# A nanobody against a Mur ligase C-terminal domain

A surface rich in lysine and asparagine, with aliphatic side chains scattered among them, poses a double problem: a binder must cover the nonpolar patches without stranding the polar groups beside them. The target, a bacterial Mur ligase C-terminal domain-containing protein, presented such a site. All structures and binding effects described here, however plausible, were computed rather than measured.

Target sequence: MSFVYQLVKEFKIKDYLFTKSVNSFKGLEHRHEIFYIKKNISFINDSKGTSFEATKNALFSNKNIYWILGGYPKKDDFFSIKNFKKNIIKAYVIGKNTSFFEKQISNKIPYIVSGDLNKAIKDIYNDIKLTKNIKATILLSPAAASYDQFKNFEERGKYFKSLIKKNKKIFYV

Starting nanobody: QVQLQESGGGLVQAGGSLRLSCAASGNTFSFDAIGWYRQAPGKEREFVAAILKGGDTNYADSVKGRFTISRDNAKNTVYLQMNSLKPEDTAVYYCASVASSYWGQGTQVTVSS

Predicted structure:
């Protein structure tokens, strides 16, 4: 897994096409799906990440992460975030249960409550431009079920991808 | 909230050097991702350099090879070492923090010929 991922990242434009081909497997959509790469920014749809345990690999495997999280929390979930803090630049909390997610990350990583995916993407844009051209990852890996704002995680993932495609001009870094 | 302070600006002759500092008090996350920008009179604010807590850096082409950005985690300070300064480098220099989405007050750099 790590070797295949690193190989894909070495081919910039070809990385997008190669990753899109790999992610065409039905089981890979919404699971660590790299669906767009613009210059030095990778966009990852991990909407299937419905608990912290399910999101850990995405947080471990990527650098300079702008992390979108939140939704309907898994009962008794605990964010063992200490070992992933160095990979996370800032967290963007969405959904209707923000206090649960804020409690998990407060005083551990910087964050803002964006509320929904559209606002989170705009907030990320305003932040990421401050460190222009550095390699970065925009990651939807919610550590939450989607039922507070969406029918299912597939709808959440598809909406995220559609928002990025609609707004790809604003990510000219 | 977050308080960013730039320092180290001043008047210097062309070919000289200055070191700018960006320090924050309070929130230690303020230094996780720092960008330096500059604005000359009558011009738009332009990117100079950036550093992330993992050590990744980037530079504008106009300063690459002359400027070096670094961080001192013990002091919660980011430095911009500016060597071989040119009159074209005259500007107000700002640091900005991703964590707070906030800009510092700026420090003037003036390079005389």
């Amino acid at each position: 897994m790590s070797f295949v991922y690193q190989l894909v990242k070495e081919f910039k434009i070809k990385d997008y096409l190669f990753t899109k081909s790999v992610n065409s497997f039905k089981g890979l959509e919404h699971r660590h799906e790299i669906f767009y790469i613009k210059k030095n920014i990778s966009f990852i749809n991990d909407s299937k990440g419905t608990s912290f345990e399910a999101t850990k690999n995405a947080l471990f495997s990527n650098k300079n992460i702008y992390w979108i999280l939140g939704g309907y929390p898994k009962k008794d979930d605990f964010f063992s975030i200490k070992n992933f803090k160095k990979n996370i630049i800032k967290a963007y909390v969405i959904g209707k249960n923000t206090s649960f997610f804020e409690k998990q990350i407060s005083n551990k990583i910087p964050y803002i409550v964006s509320g929904d995916l559209n606002k989170a993407i705009k907030d990320i844009y305003n932040d990421i431009k401050l460190t222009k051209n550095i390699k970065a990852t925009i990651l939807l890996s919610p550590a939450a079920a989607s039922y507070d704002q969406f029918k299912n995680f597939e709808e959440r993932g598809k909406y995220f991808k559609s928002l990025i495609k609609k707004n790809k001009k604003i990510f000219y870094v | 909230q977050v308080q960013l302070q730039e320092s180290g600006g001043g008047l210097v002759q062309a070919g000289g050097s200055l070191r700018l500092s960006c320090a924050a008090s309070g929130n230690t996350f303020s230094f996780d991702a720092i960008g330096w920008y500059r604005q000359a009179p009558g011009k738009e604010r332009e990117f100079v350099a950036a550093i992330l807590k993992g050590g990744d850096t980037n530079y504008a082409d106009s300063v690459k090879g002359r400027f070096t950005i670094s961080r001192d985690n013990a002091k919660n300070t980011v430095y911009l070492q500016m060597n071989s300064l040119k009159p074209e480098d005259t500007a107000v220099y700002y640091c900005a923090s991703v964590a707070s989405s906030y800009w510092g007050q700026g420090t003037q750099v003036t390079v005389s010929s």

Numbering runs sequentially along each chain, not by an antibody scheme. Each trial made replacements in the incumbent, the best nanobody so far, and was judged against it.

## CDR3 and the polar contacts of CDR2

Trial 1, Val98→Asn in CDR3, gave a large predicted loss. Valine had rested against the target's Ile89, Lys90, Asp127 and Leu130, with its backbone hydrogen-bonded to Lys90. The variant could not be placed reliably, but an amide probably suited this largely aliphatic niche poorly.

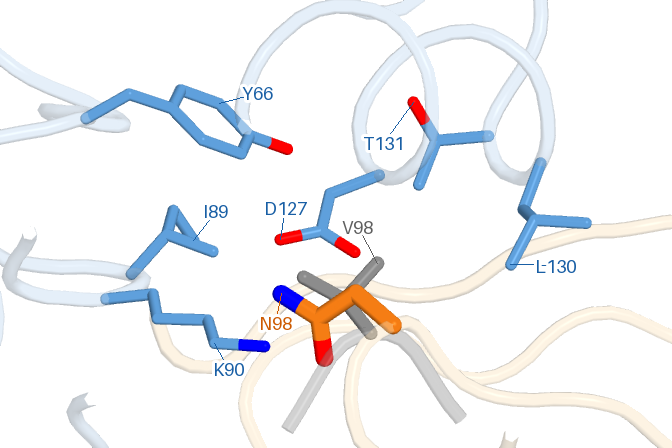
Val98→Asn, with the old side chain in gray, the new one in orange and target residues, including Ile89, Lys90 and Leu130, in blue. Dashes in these pictures mark polar contacts in a single prediction; only those that persist from model to model count as bonds in the text.

Trial 2 combined Gly35→Asp in CDR1 with Asn58→Asp in CDR2 and was predicted to bind much more weakly. Gly35 had grazed target Leu130 and Thr131, while Asn58 had touched Ile134 and hydrogen-bonded to the backbone of Lys132. No dependable complex emerged, and either new carboxylate might have been costly to bury.

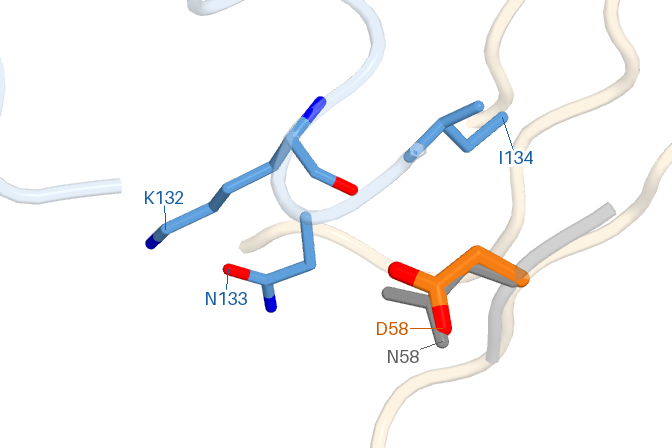
Asn58→Asp, overlaid on the earlier pose, beside target Lys132, Asn133 and Ile134.

In trial 3, Asp56→Ser in CDR2 brought a large predicted loss. The aspartate had formed a salt bridge with target Lys63 and a hydrogen bond with Asn64. Serine, shorter and uncharged, presumably could not take over that pairing, although its own contacts remained uncertain.

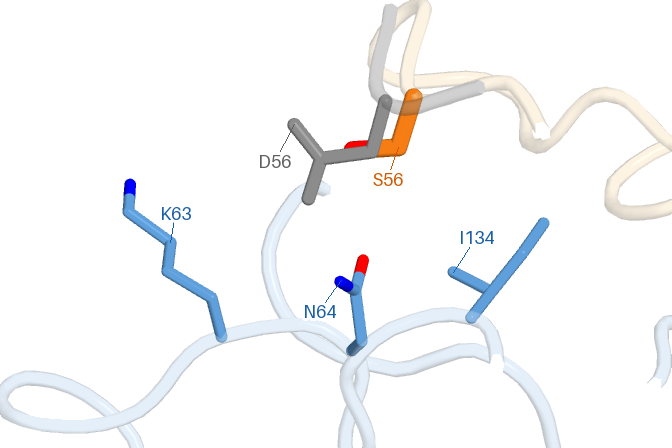
Asp56→Ser near target Lys63, Asn64 and Ile134.

With Ser101→Lys in CDR3, trial 4 was predicted to bind more weakly. Serine's hydrogen bonds to target Lys90 and Asp127 gave way to a salt bridge with Asp127, and the binder's Val98 lost its backbone bond to Lys90. A small hydroxyl apparently served these oppositely charged neighbours better than a long cation did.

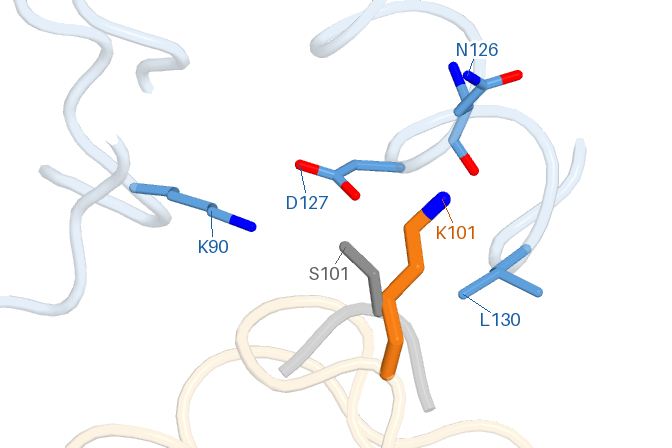
Ser101→Lys beside target Lys90, Asp127 and Leu130.

Trial 5 paired Lys53→Tyr with Asp56→Glu in CDR2, for a predicted loss. Tyrosine kept lysine's contact with target Lys86 but not its hydrogen bonds to the backbone of Lys85 and Ile88. Glutamate still bonded to target Asn64 and reached Ile134, yet lacked the salt bridge to Lys63. Either forfeit could have been responsible.

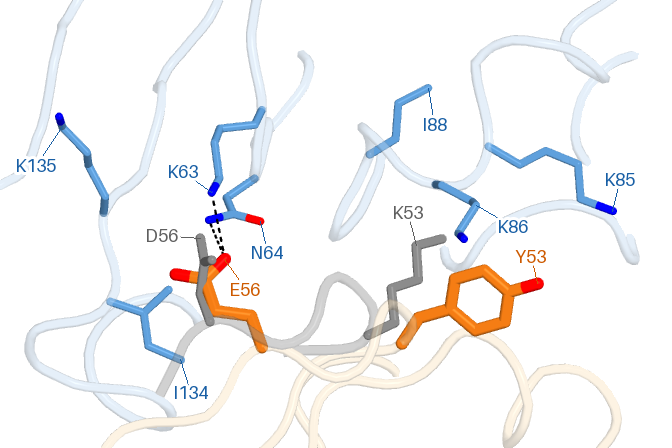
Lys53→Tyr and Asp56→Glu among target Lys63, Asn64, Lys85, Lys86 and Ile88.

## CDR1 and the surface around target Leu130

Trial 6, Thr28→Pro in CDR1, gave a predicted gain and became the incumbent. Neither residue made lasting contact with the target, so the contacts did not explain the result. Proline restricts the backbone and may have steadied the loop.

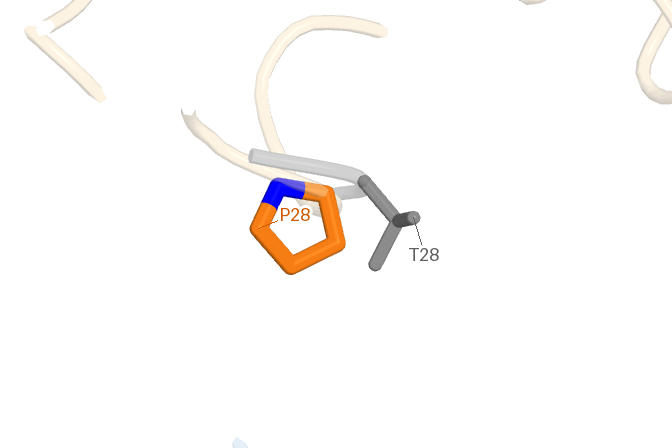
Thr28→Pro, with no target residue near enough to be drawn.

After Val98→Ala, in trial 7, the nanobody was predicted to bind far more weakly. In the incumbent, valine lay against target Asp127 and Leu130 and kept its backbone bond to Lys90. The alanine variant had no trustworthy binding geometry. Nonpolar character alone seemed insufficient here without valine's bulk.

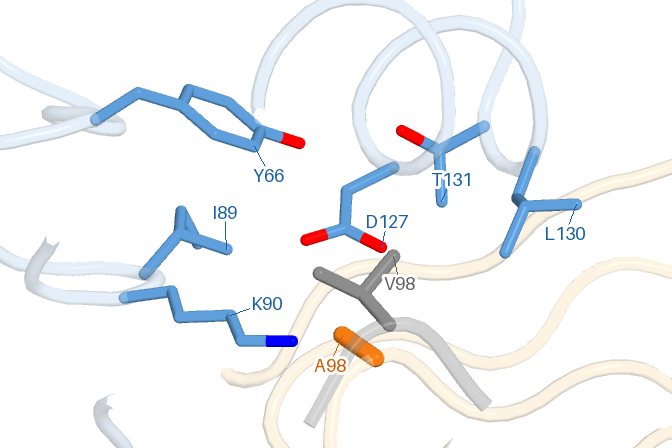
Val98→Ala, superimposed on the earlier pose, with target Lys90, Asp127 and Leu130.

Trial 8 introduced Gly35→Phe, and the predicted loss was large. Glycine had only brushed target Leu130 and Thr131, but such light contact need not mean room for a ring. Crowding was a plausible cause, though the variant could not be positioned with confidence.

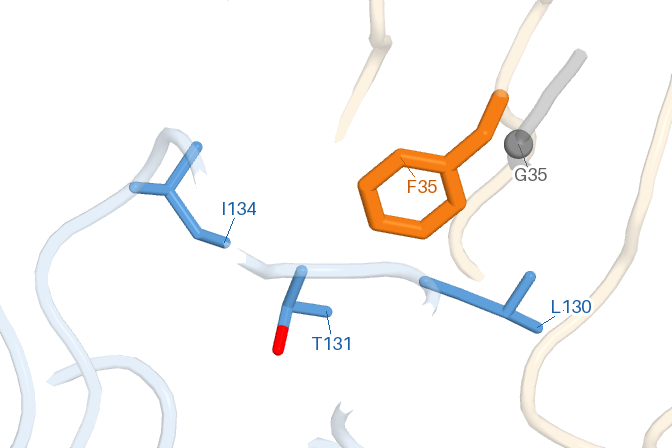
Gly35→Phe near target Leu130, Thr131 and Ile134.

## CDR2 and its flanks

Trial 9 joined Phe31→Leu in CDR1 to Gly54→Leu in CDR2; the variant was predicted to bind more tightly, and both replacements were carried forward. Position 31 had no persistent target contact before or after. Leu54, unlike glycine, leaned on target Lys63 and Lys86, although the binder's Leu52 lost contact with target Ile89. The methylene chains of lysines offer nonpolar surface, which may explain the gain, but neither replacement was tested alone.

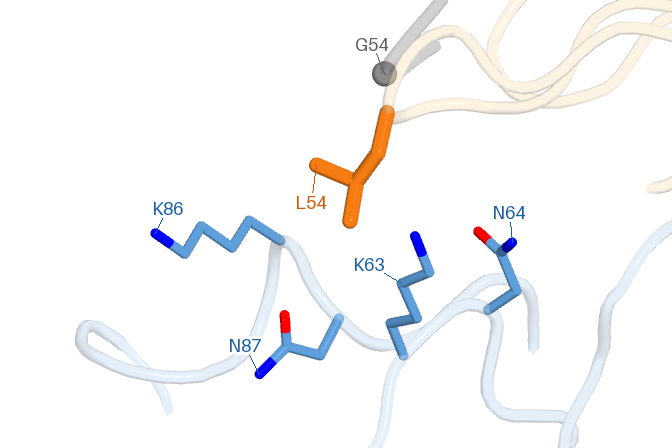
Gly54→Leu beside target Lys63, Asn64, Lys86 and Asn87.

Asn58→Gly, in trial 10, produced a predicted gain and entered the incumbent. Asparagine by then only rested on target Ile134, and glycine merely skimmed Lys132, Asn133 and Ile134. However, the binder's Tyr59 gained a backbone hydrogen bond to target Asn133, and its framework Phe47 met target Thr131. Removing the side chain probably let the neighbouring residues settle against this target loop.

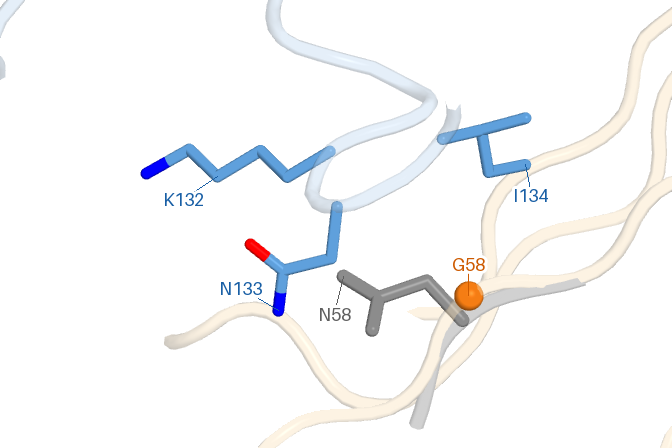
Asn58→Gly alongside target Lys132, Asn133 and Ile134.

## The CDR3 niche and its neighbours

Trial 11 made Asp56→Leu and Val98→Gln together, with a large predicted loss. One removed the carboxylate that engaged target Lys63 and Asn64, and the other put a long amide where valine had met Ile89 and Leu130. No reliable pose was found, and the two effects could not be separated.

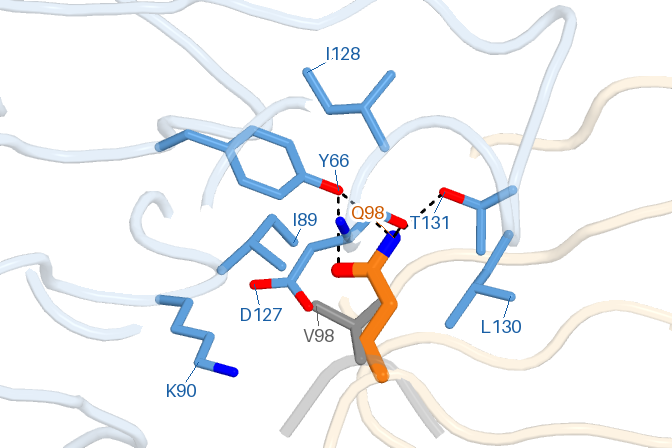
Val98→Gln among target Ile89, Lys90, Asp127 and Leu130.

The Val98→Thr variant of trial 12 was predicted to bind more weakly. Threonine retained the backbone bond to target Lys90 and added a hydrogen bond to the backbone of Asp127, but no longer packed against Ile89, Lys90 or Leu130. The binder's Ser101 also lost its bond to Lys90. Since threonine nearly matches valine in shape, nonpolar contact appeared to be worth more here than the added hydrogen bond.

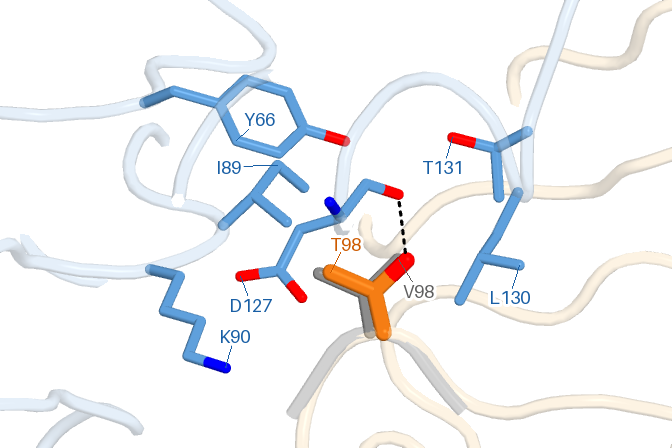
Val98→Thr with target Ile89, Lys90, Asp127 and Leu130.

In trial 13, Ile34→Val in CDR1 and Ser97→Ile in CDR3 led to a large predicted loss. Their faint contacts, with target Thr131 and Leu130 respectively, disappeared. Elsewhere in the binder, Ala96 parted from Leu130 and Leu52 from Thr131, while Val98 reached Thr131 and Tyr37 moved its hydrogen bond from the backbone of target Lys129 to that of Leu130. The pattern suggested a shifted fit, attributable to neither replacement alone.

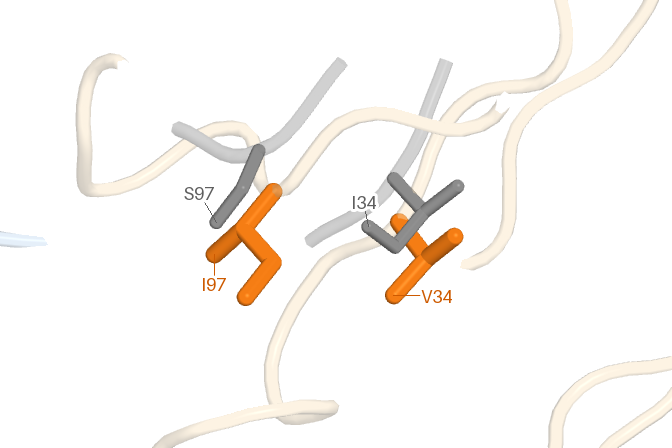
Ile34→Val and Ser97→Ile, with no target residue within drawing range.

## The target loop from Thr131 to Ile134

Trial 14, Leu52→Pro in CDR2, resulted in a predicted loss. Leucine had spanned target Asn64, Ile89, Thr131 and Ile134, whereas proline reached only Ile134. Despite new contacts elsewhere, the binder's Asp56 lost its links to both Lys63 and Asn64, so proline probably reshaped the loop as well as covering less surface.

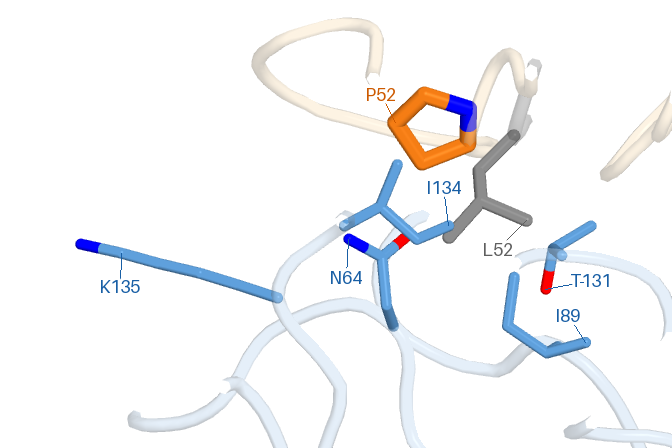
Leu52→Pro among target Asn64, Ile89, Thr131 and Ile134.

Ile34→Leu, in trial 15, left predicted binding about the same and was not retained. Both isomers made only glancing contact with target Thr131, consistent with a conservative exchange that scarcely involved the interface.

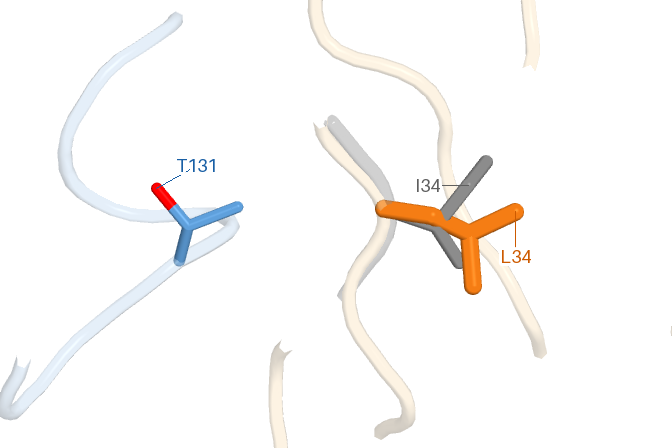
Ile34→Leu near target Thr131.

Trial 16 brought Thr57→Ile into CDR2 with no appreciable predicted change, and the incumbent stood. Either residue lay at the fringe of target Asn133 and Ile134. A new contact between the binder's Phe47 and Asn133 brought no evident benefit.

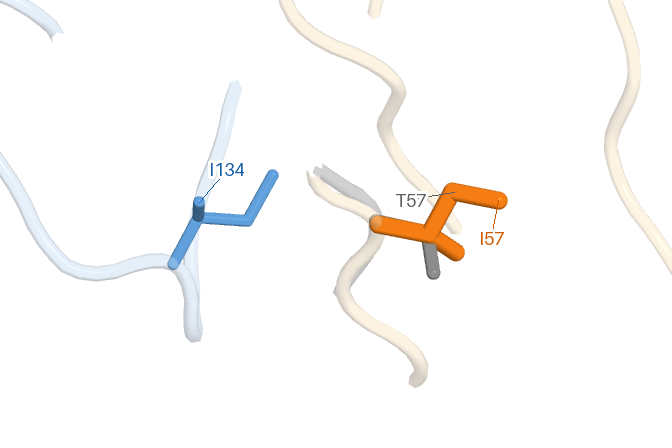
Thr57→Ile near target Ile134.

## The interface as a whole

The best design carried Thr28→Pro, Phe31→Leu, Gly54→Leu and Asn58→Gly. It was predicted to bind far more tightly than the starting nanobody, with a confidently modelled interface.

Final sequence: QVQLQESGGGLVQAGGSLRLSCAASGNPFSLDAIGWYRQAPGKEREFVAAILKLGDTGYADSVKGRFTISRDNAKNTVYLQMNSLKPEDTAVYYCASVASSYWGQGTQVTVSS

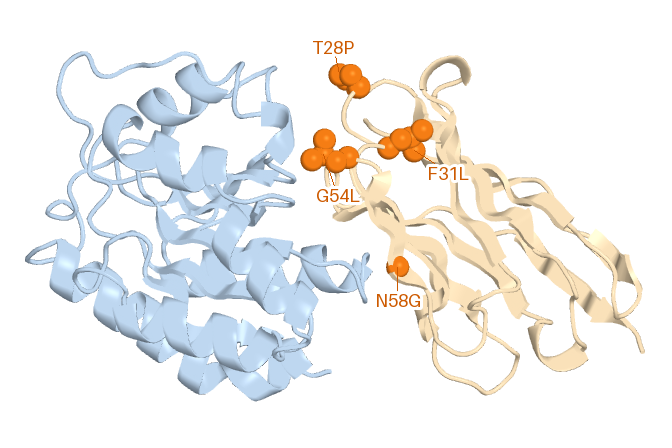
The final complex, with the target in pale blue, the binder in pale orange and side chains that differ from the start as orange spheres.

The predictions favored a binder that covered the target's aliphatic patches with Val98 and Leu52, while Asp56, Lys53 and Ser101 supplied a carboxylate, an amine and a small hydroxyl to the surrounding polar groups. Untested contacts completed the interface, among them the binder's Phe29 on target Asn107 to Pro110, and its Tyr37 and Trp103 on target Leu130. Proline at binder position 28, glycine at 58 and the leucine pair at 31 and 54 were also preferred.

The changes to avoid, by these predictions, were a smaller or polar residue at 98, loss of the aspartate at 56, proline at 52, lysine at 101 and a bulky ring at 35. The favored course was to preserve the central packing and polar pairings and to adjust the loops around them.